# Tuning an antibody against a UPF0235 protein

The target is UPF0235 protein SAMN02745221_00332, from Syntrophomonadaceae.

Target sequence: MVRITEVDGRIRLNVKVLPRSSRNGIAGEEGETLKVKLNAPPVDGEANKALTAFLADMLGVPKKDVVIVKGETARHKVVEIRGIDALTCRQIIGQKITG

Starting antibody Fv, numbered sequentially along each chain: VH: QVQLVQSGAEVKKPGSSVKVSCKASGGTFRIGYVSWVRQAPGQGLEWMGRISLAHGTTNYAQKFQGRVTITADESTSTAYMELSSLRSEDTAVYYCASYGMINGVIINGLHIWGQGTMVTVSS VL: DIQMTQSPSSLSASVGDRVTITCRASQGILGFLAWYQQKPGKAPKLLIYDASSLETGVPSRFSGSGSGTDFTFTISSLQPEDIATYYCQQFVYLSATFGGGTKVEIK

Backbone model:
């Protein structure tokens, strides 16, 4: 189950990015990490922009409120999000996995 | 251990409102969320809504949208549920409950429950 | 809203019997499910969280299993103190819907 924590009114989650996919989407869970597939080249800047844009759209928050705080050059990243609580975020992610 | 203590029983007329309180004591109020669940006599459990204590954001069951308001006051460690336009079918025991937490992660389960507040709606 | 169909609505069993209760979700809910015990006049008590995890202090005769849409709650050896109504609850959708309950009695 994806681990979602709170730090000073912001939430954090671990994400594993799968680039070069046919479409953006939630690709499931791996342990406590959310897998996200992206229709983007495996260039760090492109994948990072695609990731933050995808998560912001999915969660209904502005892009500026989704920030990669660790792992900017790695497949495993820590993403920090404002404007949404942890349970709501987990429920949206859960619905995307089931749907 | 955290305990949830609710306000006392109430008798209300149809068309009025009721506001039930739920005070956390005996631990850290940073439990993150408070849910409200009701149970009419002889009936099952019915989820009404929740509030995030850290964000102040609320989610309501569609059935209660427009009639229920859930609020919280962090300074007093108290959550509130207000139900308006009361009818006889709103007669129920109203519970507050909080989610359990393991290693900073909220589990899928309501771990701590208040004692319940009987609300009777009669003319 | 997602519907949670709980079966049976009531049952009678003897002390020592294995008791099985099921919940079926109208849509997939992963493992986002809890089981509760409620005795008359009392608040519900969490027994199982995350579909299969036993809450602290709950006897090991209680267990939960399942994922997706079909979930099972089992009492391996029914005890007199297990007389209660049992509920499931899903947590994937915003309306965290309960099942209709199962009343368990001793023959």
């Amino acid at each position: 189950m994806v681990r979602i924590t709170e730090v000073d009114g912001r939430i954090r989650l671990n994400v594993k990015v799968l680039p070069r996919s046919s479409r953006n989407g939630i690709a499931g869970e791996e342990g406590e990490t959310l897998k996200v597939k992206l229709n983007a080249p495996p260039v760090d800047g492109e994948a990072n922009k695609a990731l933050t844009a995808f998560l912001a759209d999915m969660l209904g928050v502005p892009k500026k409120d989704v920030v990669i705080v660790k792992g900017e050059t790695a497949r495993h990243k820590v993403v920090e999000i404002r404007g949404i609580d942890a349970l709501t975020c987990r429920q949206i992610i859960g619905q995307k996995i089931t749907g | 251990q955290v305990q949830l203590v609710q306000s006392g029983a109430e008798v209300k007329k149809p068309g009025s409102s009721v506001k039930v309180s739920c005070k956390a004591s005996g631990g850290t109020f940073r439990i993150g969320y408070v849910s409200w669940v009701r149970q009419a006599p002889g009936q099952g459990l019915e989820w009404m809504g929740r509030i995030s204590l850290a964000h102040g954001t609320t989610n309501y069951a569609q059935k209660f949208q427009g009639r229920v308001t859930i609020t919280a006051d962090e300074s007093t460690s108290t959550a509130y549920m207000e139900l308006s336009s009361l009818r006889s079918e709103d007669t129920a025991v109203y519970y507050c409950a909080s989610y359990g937490m393991i290693n900073g992660v909220i589990i899928n389960g309501l771990h701590i429950w208040g004692q319940g507040t009987m609300v009777t709606v009669s003319s | 809203d997602i519907q949670m169909t709980q079966s049976p609505s009531s049952l009678s069993a003897s002390v020592g019997d294995r008791v099985t209760i099921t919940c079926r979700a109208s849509q997939g809910i992963l493992g986002f499910l809890a089981w509760y015990q409620q005795k008359p006049g009392k608040a519900p008590k969490l027994l199982i969280y995350d579909a299969s995890s036993l809450e602290t202090g709950v006897p090991s005769r209680f267990s939960g299993s399942g994922s997706g849409t079909d979930f099972t709650f089992t009492i391996s050896s029914l005890q007199p103190e297990d007389i209660a109504t049992y509920y499931c609850q899903q947590f994937v959708y915003l309306s965290a819907t309960f099942g209709g309950g199962t009343k368990v009695e001793i023959k």

All structures and outcomes here come from computer prediction, and none has been confirmed by experiment.

1. Q: Would tyrosine in place of light-chain Leu94, in CDR-L3, be a step backward for this binder? A: Yes, predicted binding is much worse than for the starting design, our first reference. Leucine only grazes the target's Gln91 and Gln95. Tyrosine extends to Thr88 and Ile92 on the same helix, but its contacts are just as faint. Its hydroxyl finds no hydrogen-bond partner on the target, which may keep the ring from settling in. A new hydrogen bond from the backbone of light-chain Gly28 to the target's Thr98 does not rescue the mutant, and Leu94 stays.

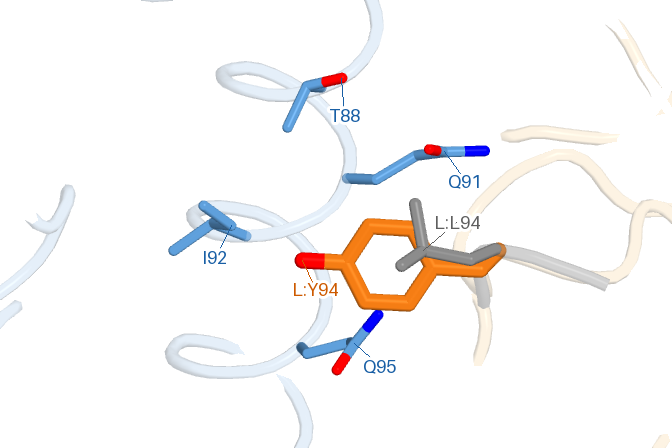
Tyrosine in place of light-chain Leu94, with the old side chain in gray, the new one in orange, and the target's Thr88, Gln91, Ile92 and Gln95 in blue. The close-ups each come from a single predicted structure, whose polar contacts are dashed; the text goes by what most predictions agree on, which may be fewer bonds.

2. Q: Is there any binding benefit from phenylalanine in place of light-chain Tyr93, in CDR-L3? A: None, the prediction makes it a liability. The mutation removes only a hydroxyl. Both residues rest against the target's Gln95 and hydrogen-bond to Gln91 through their backbone, so the contacts do not explain the decline. The reference keeps its tyrosine.

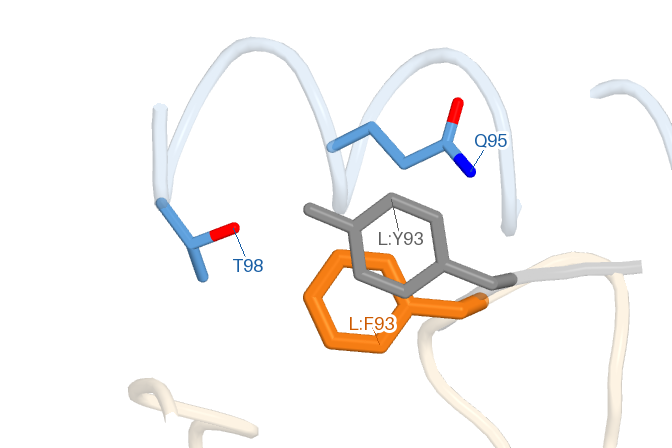
Phenylalanine in place of light-chain Tyr93, shown with the target's Gln95 and Thr98.

3. Q: With phenylalanine in place of light-chain Leu94, does binding to the target go down? A: No, it is predicted to go up instead. Where leucine only skims the helix, phenylalanine sits firmly against the target's Thr88, Gln91 and Ile92. These offer a methyl group, a short carbon chain and a branched hydrocarbon, a reasonable bed for a nonpolar ring. Tyrosine differs only by its hydroxyl, so the likely lesson is that this spot welcomes a ring but not a polar tip on it. This mutant becomes the reference, and Phe94 is carried forward.

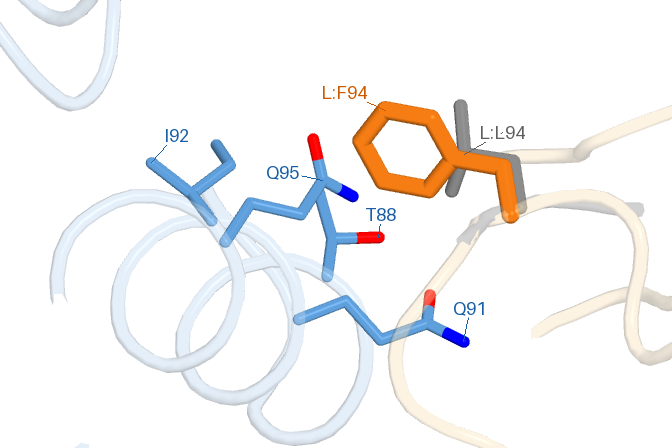
Phenylalanine in place of light-chain Leu94, beside the target's Thr88, Gln91, Ile92 and Gln95.

4. Q: Would aspartate in place of heavy-chain Asn108, in CDR-H3, set the binder back? A: Yes, modelled binding worsens sharply. Asparagine's hydrogen bond to the target's Arg90 becomes a salt bridge, which looks attractive on paper. But a charged group costs more to pull out of water than a neutral amide, and the bridge may not repay that cost. Light-chain Val92 also loses its backbone hydrogen bond to the target's Gln95 while gaining contact with Gly94, suggesting a small shift along the helix. Asn108 is retained.

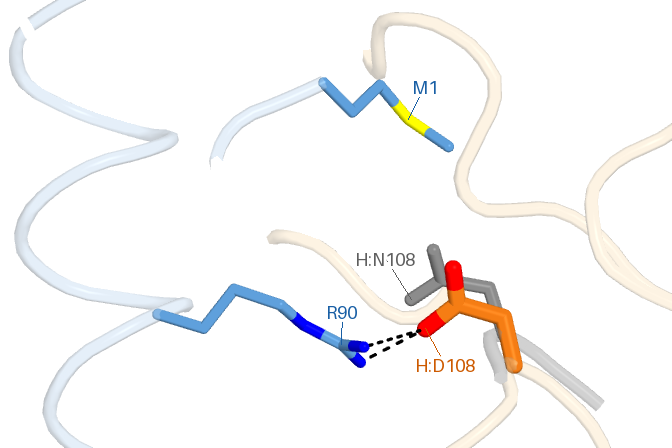
Aspartate in place of heavy-chain Asn108, with the target's Met1 and Arg90.

5. Q: Does binding gain anything from phenylalanine in place of heavy-chain Tyr33, in CDR-H1? A: No, it takes a large predicted loss. In the reference, tyrosine lies against the target's Asp85 and Leu87 and hydrogen-bonds to Glu6, Asp85 and the backbone of Ala86 and Leu87. Phenylalanine preserves the ring contacts but makes none of those bonds, and light-chain Val92 stops leaning on the target's Gln95. The hydroxyl appears to anchor the antibody at the start of the helix, where backbone groups need partners. Tyr33 stays.

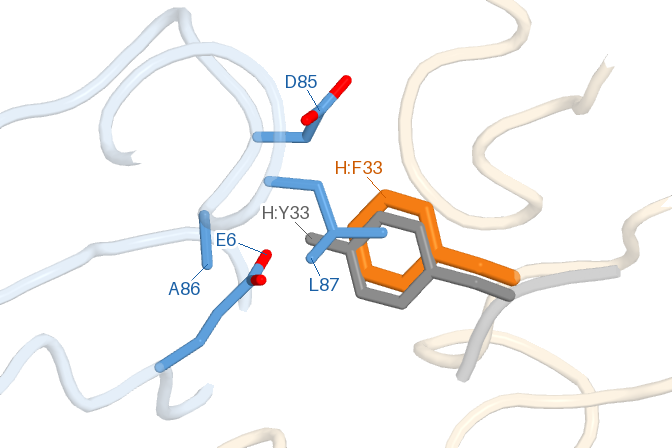
Phenylalanine in place of heavy-chain Tyr33, among the target's Glu6, Asp85, Ala86 and Leu87.

6. Q: After phenylalanine goes in place of heavy-chain Asn103, in CDR-H3, does binding drop? A: Yes, it drops steeply in the prediction. The asparagine's backbone hydrogen-bonds to the target's Arg3, whereas phenylalanine only brushes that residue. In the light chain, Val92 loses its backbone bond to the target's Gln95, and Phe94 loses its hold on Thr88. Since the missing bond to Arg3 comes from the backbone, the side chain probably matters indirectly, by shaping the loop. The reference is unchanged.

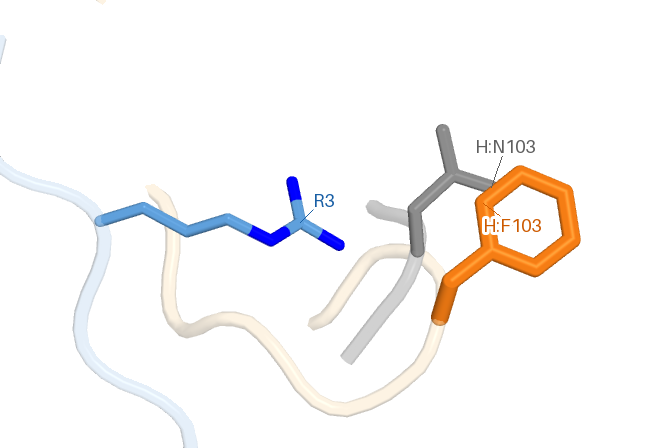
Phenylalanine in place of heavy-chain Asn103, next to the target's Arg3.

7. Q: Would tryptophan in place of heavy-chain Gly104, in CDR-H3, be a step backward? A: Yes, a long one, according to the model. Glycine makes only glancing contact with the target's Ile4 and Thr5. Tryptophan lies against Thr5 and Val7 and forms a backbone-to-backbone hydrogen bond with Glu6. Those local gains come with losses elsewhere: heavy-chain Arg50 gives up its hydrogen bond to the target's Thr88, and light-chain Val92 loses both its bond and its packing with Gln95. Fitting such a large side chain against the strand may pull the antibody away from the helix. Gly104 remains.

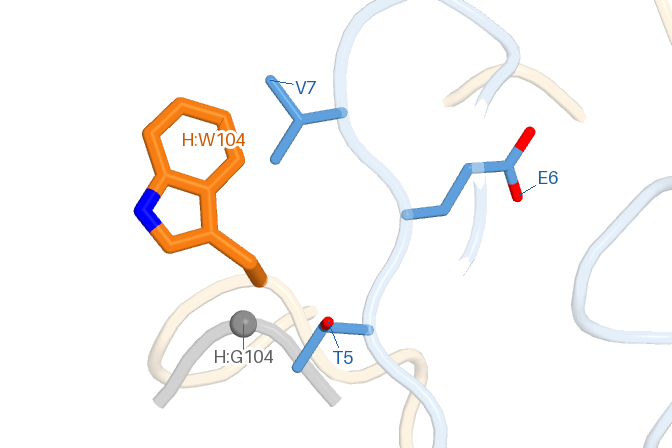
Tryptophan in place of heavy-chain Gly104, alongside the target's Thr5, Glu6 and Val7.

8. Q: Any binding benefit from methionine in place of light-chain Gly31, in CDR-L1? A: None, it is a serious liability in the computed complex. Glycine sits at the fringe of the target's Met1. Methionine instead lies against Gln95, and the antibody as a whole binds in a different orientation. The original arrangement may have no room for a long side chain here, or the loop may need glycine's flexibility. The mutation is dropped.

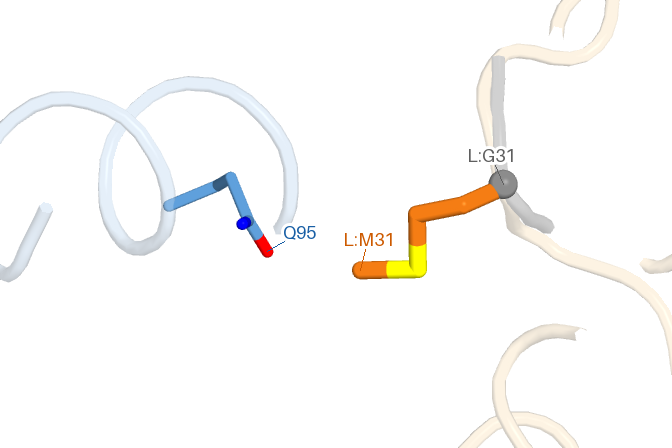
Methionine in place of light-chain Gly31, with the target's Gln95 and the old binder laid onto the new pose.

9. Q: With valine in place of heavy-chain Asn103, does binding go down? A: Yes, predicted binding falls a long way. The backbone hydrogen bond to the target's Arg3 disappears, leaving faint contact with Arg3 and Thr5. Heavy-chain Gly104 gains a backbone bond with the target's Glu6, and heavy-chain Val105 settles against Thr5. Meanwhile, light-chain Phe91 and Val92 lose their backbone bonds to the target's Gln91 and Gln95, and Val92 no longer rests on Gln95. A small hydrophobic residue and a large one both fare badly here, which suggests that asparagine's polarity or backbone preferences matter more than size. Asn103 stays.

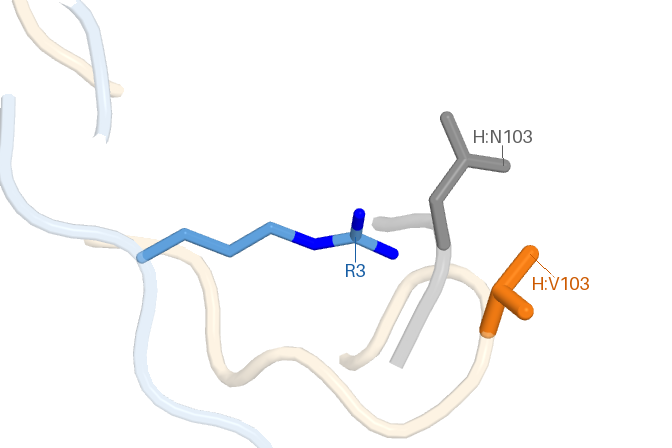
Valine in place of heavy-chain Asn103, near the target's Arg3.

10. Q: Would glutamate in place of light-chain Tyr93 move this binder backward? A: Yes, binding is expected to be far worse. Glutamate keeps the backbone hydrogen bond to the target's Gln91 but loses the ring's contact with Gln95. Its light-chain neighbors Phe91 and Val92 lose their backbone bonds to the helix, and heavy-chain Arg50 lets go of the target's Thr88. A flexible, charged side chain seems a poor substitute for a ring that may help hold CDR-L3 in position. The reference keeps Tyr93.

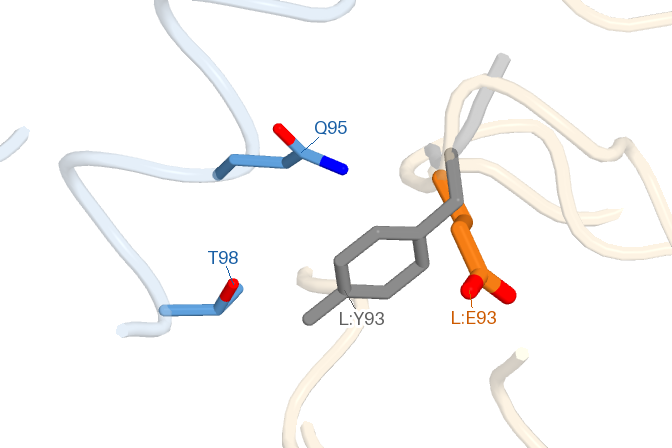
Glutamate in place of light-chain Tyr93, shown with the target's Gln95 and Thr98.

11. Q: Is there a binding benefit from tyrosine in place of heavy-chain His55, in CDR-H2? A: No, it is a predicted liability. Histidine hydrogen-bonds to the target's Glu6 and rests against Asp85. The longer tyrosine trades the Glu6 bond for bonds to the backbone of Gly9 and Gly83, and lies along Gly83, Ile84 and Asp85. Heavy-chain Gly104 picks up a backbone bond with the target's Glu6, but heavy-chain Thr57 loses its bond to Asp85 and light-chain Phe94 loses its packing with Thr88. The compact histidine probably suits this acidic patch better, reaching Glu6 without disturbing its neighbors, and it is retained.

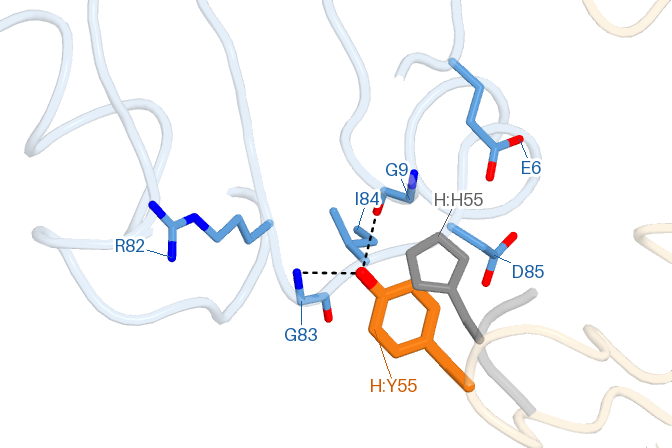
Tyrosine in place of heavy-chain His55, with the target's Glu6, Gly9, Arg82, Gly83, Ile84 and Asp85.

12. Q: Does binding fall with leucine in place of light-chain Ile29, in CDR-L1? A: Yes, it falls heavily in the model. Isoleucine just reaches the target's Thr98, and leucine has no consistent contact with the target. So small a loss hardly explains the result, but light-chain Val92 also loses its hydrogen bond and its packing with the target's Gln95. Position 29 often points inward to support CDR-L1, so moving a single branch may reshape that loop and the adjacent CDR-L3. Ile29 stays.

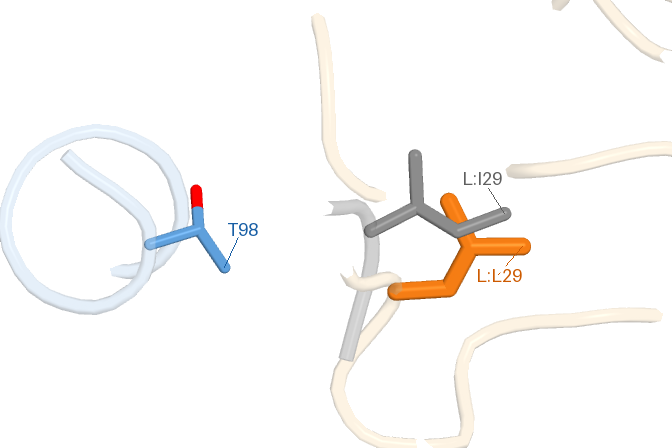
Leucine in place of light-chain Ile29, near the target's Thr98.

13. Q: Would glutamate in place of light-chain Leu30, in CDR-L1, be a step backward? A: Yes, predicted binding is far worse. Leucine covers the target's Gly94, Ile97 and Thr98, a largely nonpolar patch at the end of the helix. With glutamate, the model cannot place the antibody reliably, so there are no trustworthy new contacts to describe. A negative charge is plausibly unwelcome on that surface, and the reference keeps Leu30.

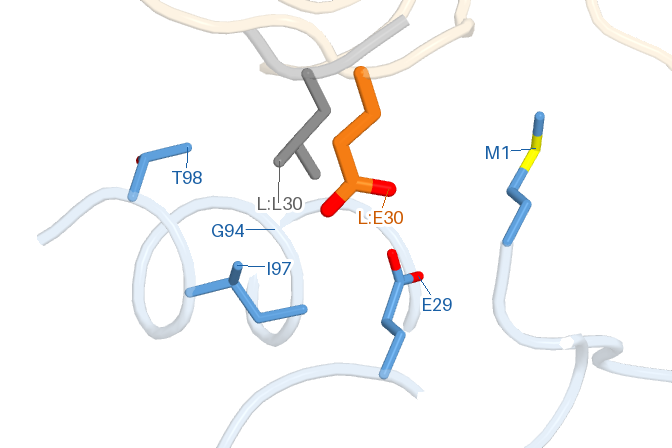
Glutamate in place of light-chain Leu30, with the target's Met1, Glu29, Gly94, Ile97 and Thr98.

14. Q: Now that light-chain Phe94 is present, is there any benefit from phenylalanine in place of light-chain Tyr93? A: None, and this time the predicted penalty is large. The ring still lies against the target's Gln95, but the backbone hydrogen bond to Gln91 is gone. In the same loop, Val92 loses its bond and packing with the target's Gln95, and Phe94 no longer rests on Gln91. Phenylalanine loses in both backgrounds, so a ring alone seems insufficient. The hydroxyl has no evident partner on the target and may instead help organize the loop. Tyr93 remains.

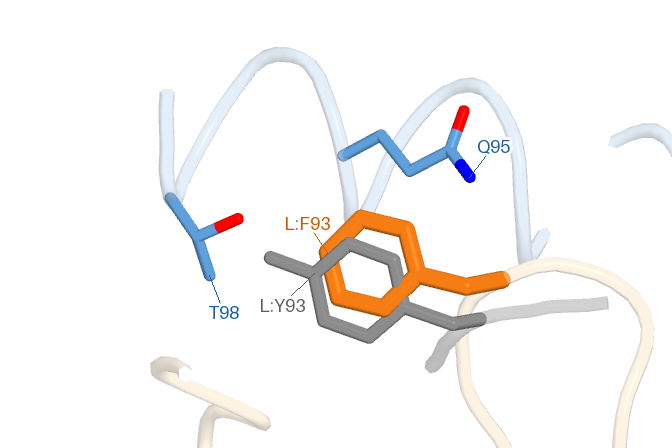
Phenylalanine in place of light-chain Tyr93 in the Phe94 background, with the target's Gln95 and Thr98.

15. Q: With leucine in place of light-chain Val92, in CDR-L3, does binding go down? A: No, the prediction goes up instead. Leucine keeps valine's backbone hydrogen bond and side-chain contact with the target's Gln95, and also reaches Gly94. A glycine leaves a shallow hollow on a helix, and the longer leucine probably fills it better. Heavy-chain Tyr33 loses its hydrogen bonds to the target's Asp85 and the Leu87 backbone, though it keeps those to Glu6 and the Ala86 backbone. This mutant becomes the reference.

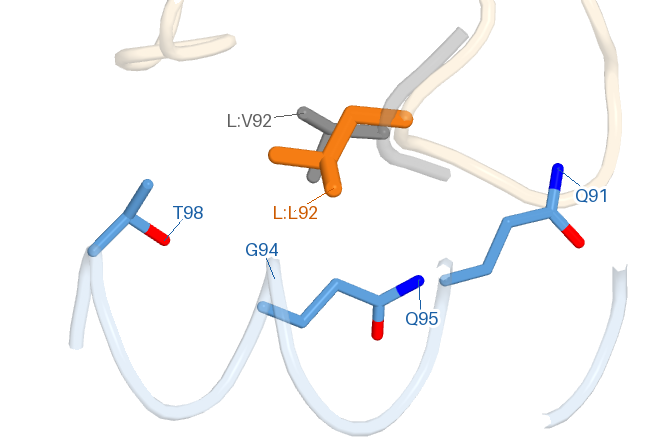
Leucine in place of light-chain Val92, beside the target's Gln91, Gly94, Gln95 and Thr98.

The best design overall carries two light-chain mutations, leucine in place of Val92 and phenylalanine in place of Leu94. Its interface is modelled with confidence, and its predicted binding is far better than that of the starting antibody.

Final sequence: VH: QVQLVQSGAEVKKPGSSVKVSCKASGGTFRIGYVSWVRQAPGQGLEWMGRISLAHGTTNYAQKFQGRVTITADESTSTAYMELSSLRSEDTAVYYCASYGMINGVIINGLHIWGQGTMVTVSS VL: DIQMTQSPSSLSASVGDRVTITCRASQGILGFLAWYQQKPGKAPKLLIYDASSLETGVPSRFSGSGSGTDFTFTISSLQPEDIATYYCQQFLYFSATFGGGTKVEIK

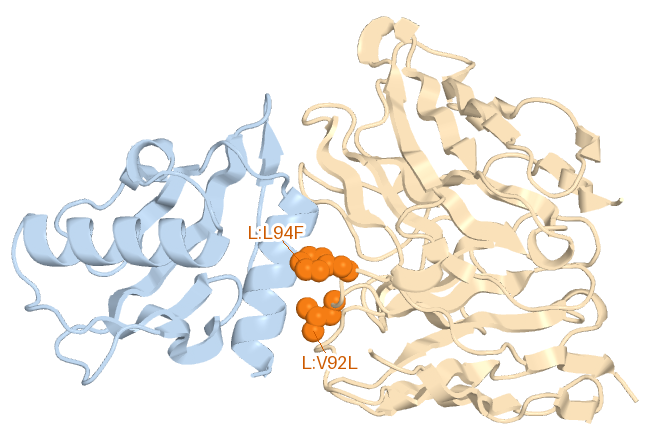
The whole final complex, with the target in pale blue, the binder in pale orange and the side chains that differ from the start as orange spheres.

So what does this target want from a binder? The predictions favor a close fit along its helix from Ala86 to Thr98. In the light chain, that means nonpolar side chains of the right shape: leucine at 92 over the target's Gly94 and Gln95, phenylalanine at 94 against Gln91, and leucine at 30 near the end of the helix. Tyrosine is preferred at 93, and the backbone of residues 91 to 93 should stay hydrogen-bonded to the target's Gln91 and Gln95. Many of the poorest mutants lose the bond to Gln95, even when the mutation lies in another loop.

In the heavy chain, the predictions favor keeping the polar anchors. Tyr33, with its hydroxyl, joins His55 and Thr57 around the target's Glu6 and Asp85. Arg50 bonds to the target's Thr88 and Gln91, a neutral Asn108 meets Arg90, and Asn103 holds its backbone against Arg3. Heavy-chain Tyr99 and Ile106, which are not varied here, supply nonpolar cover for the target's Leu87.

The changes to avoid, by these predictions, are negative charges at light-chain 30 and 93 or heavy-chain 108, a hydroxyl on the ring at light-chain 94, and hydrophobic replacements for heavy-chain Asn103. Bulky side chains at light-chain Gly31 or heavy-chain Gly104 also fare badly, as does even a subtle change of shape at light-chain Ile29. New contacts tend to pay off here only when the existing hold on the helix largely survives.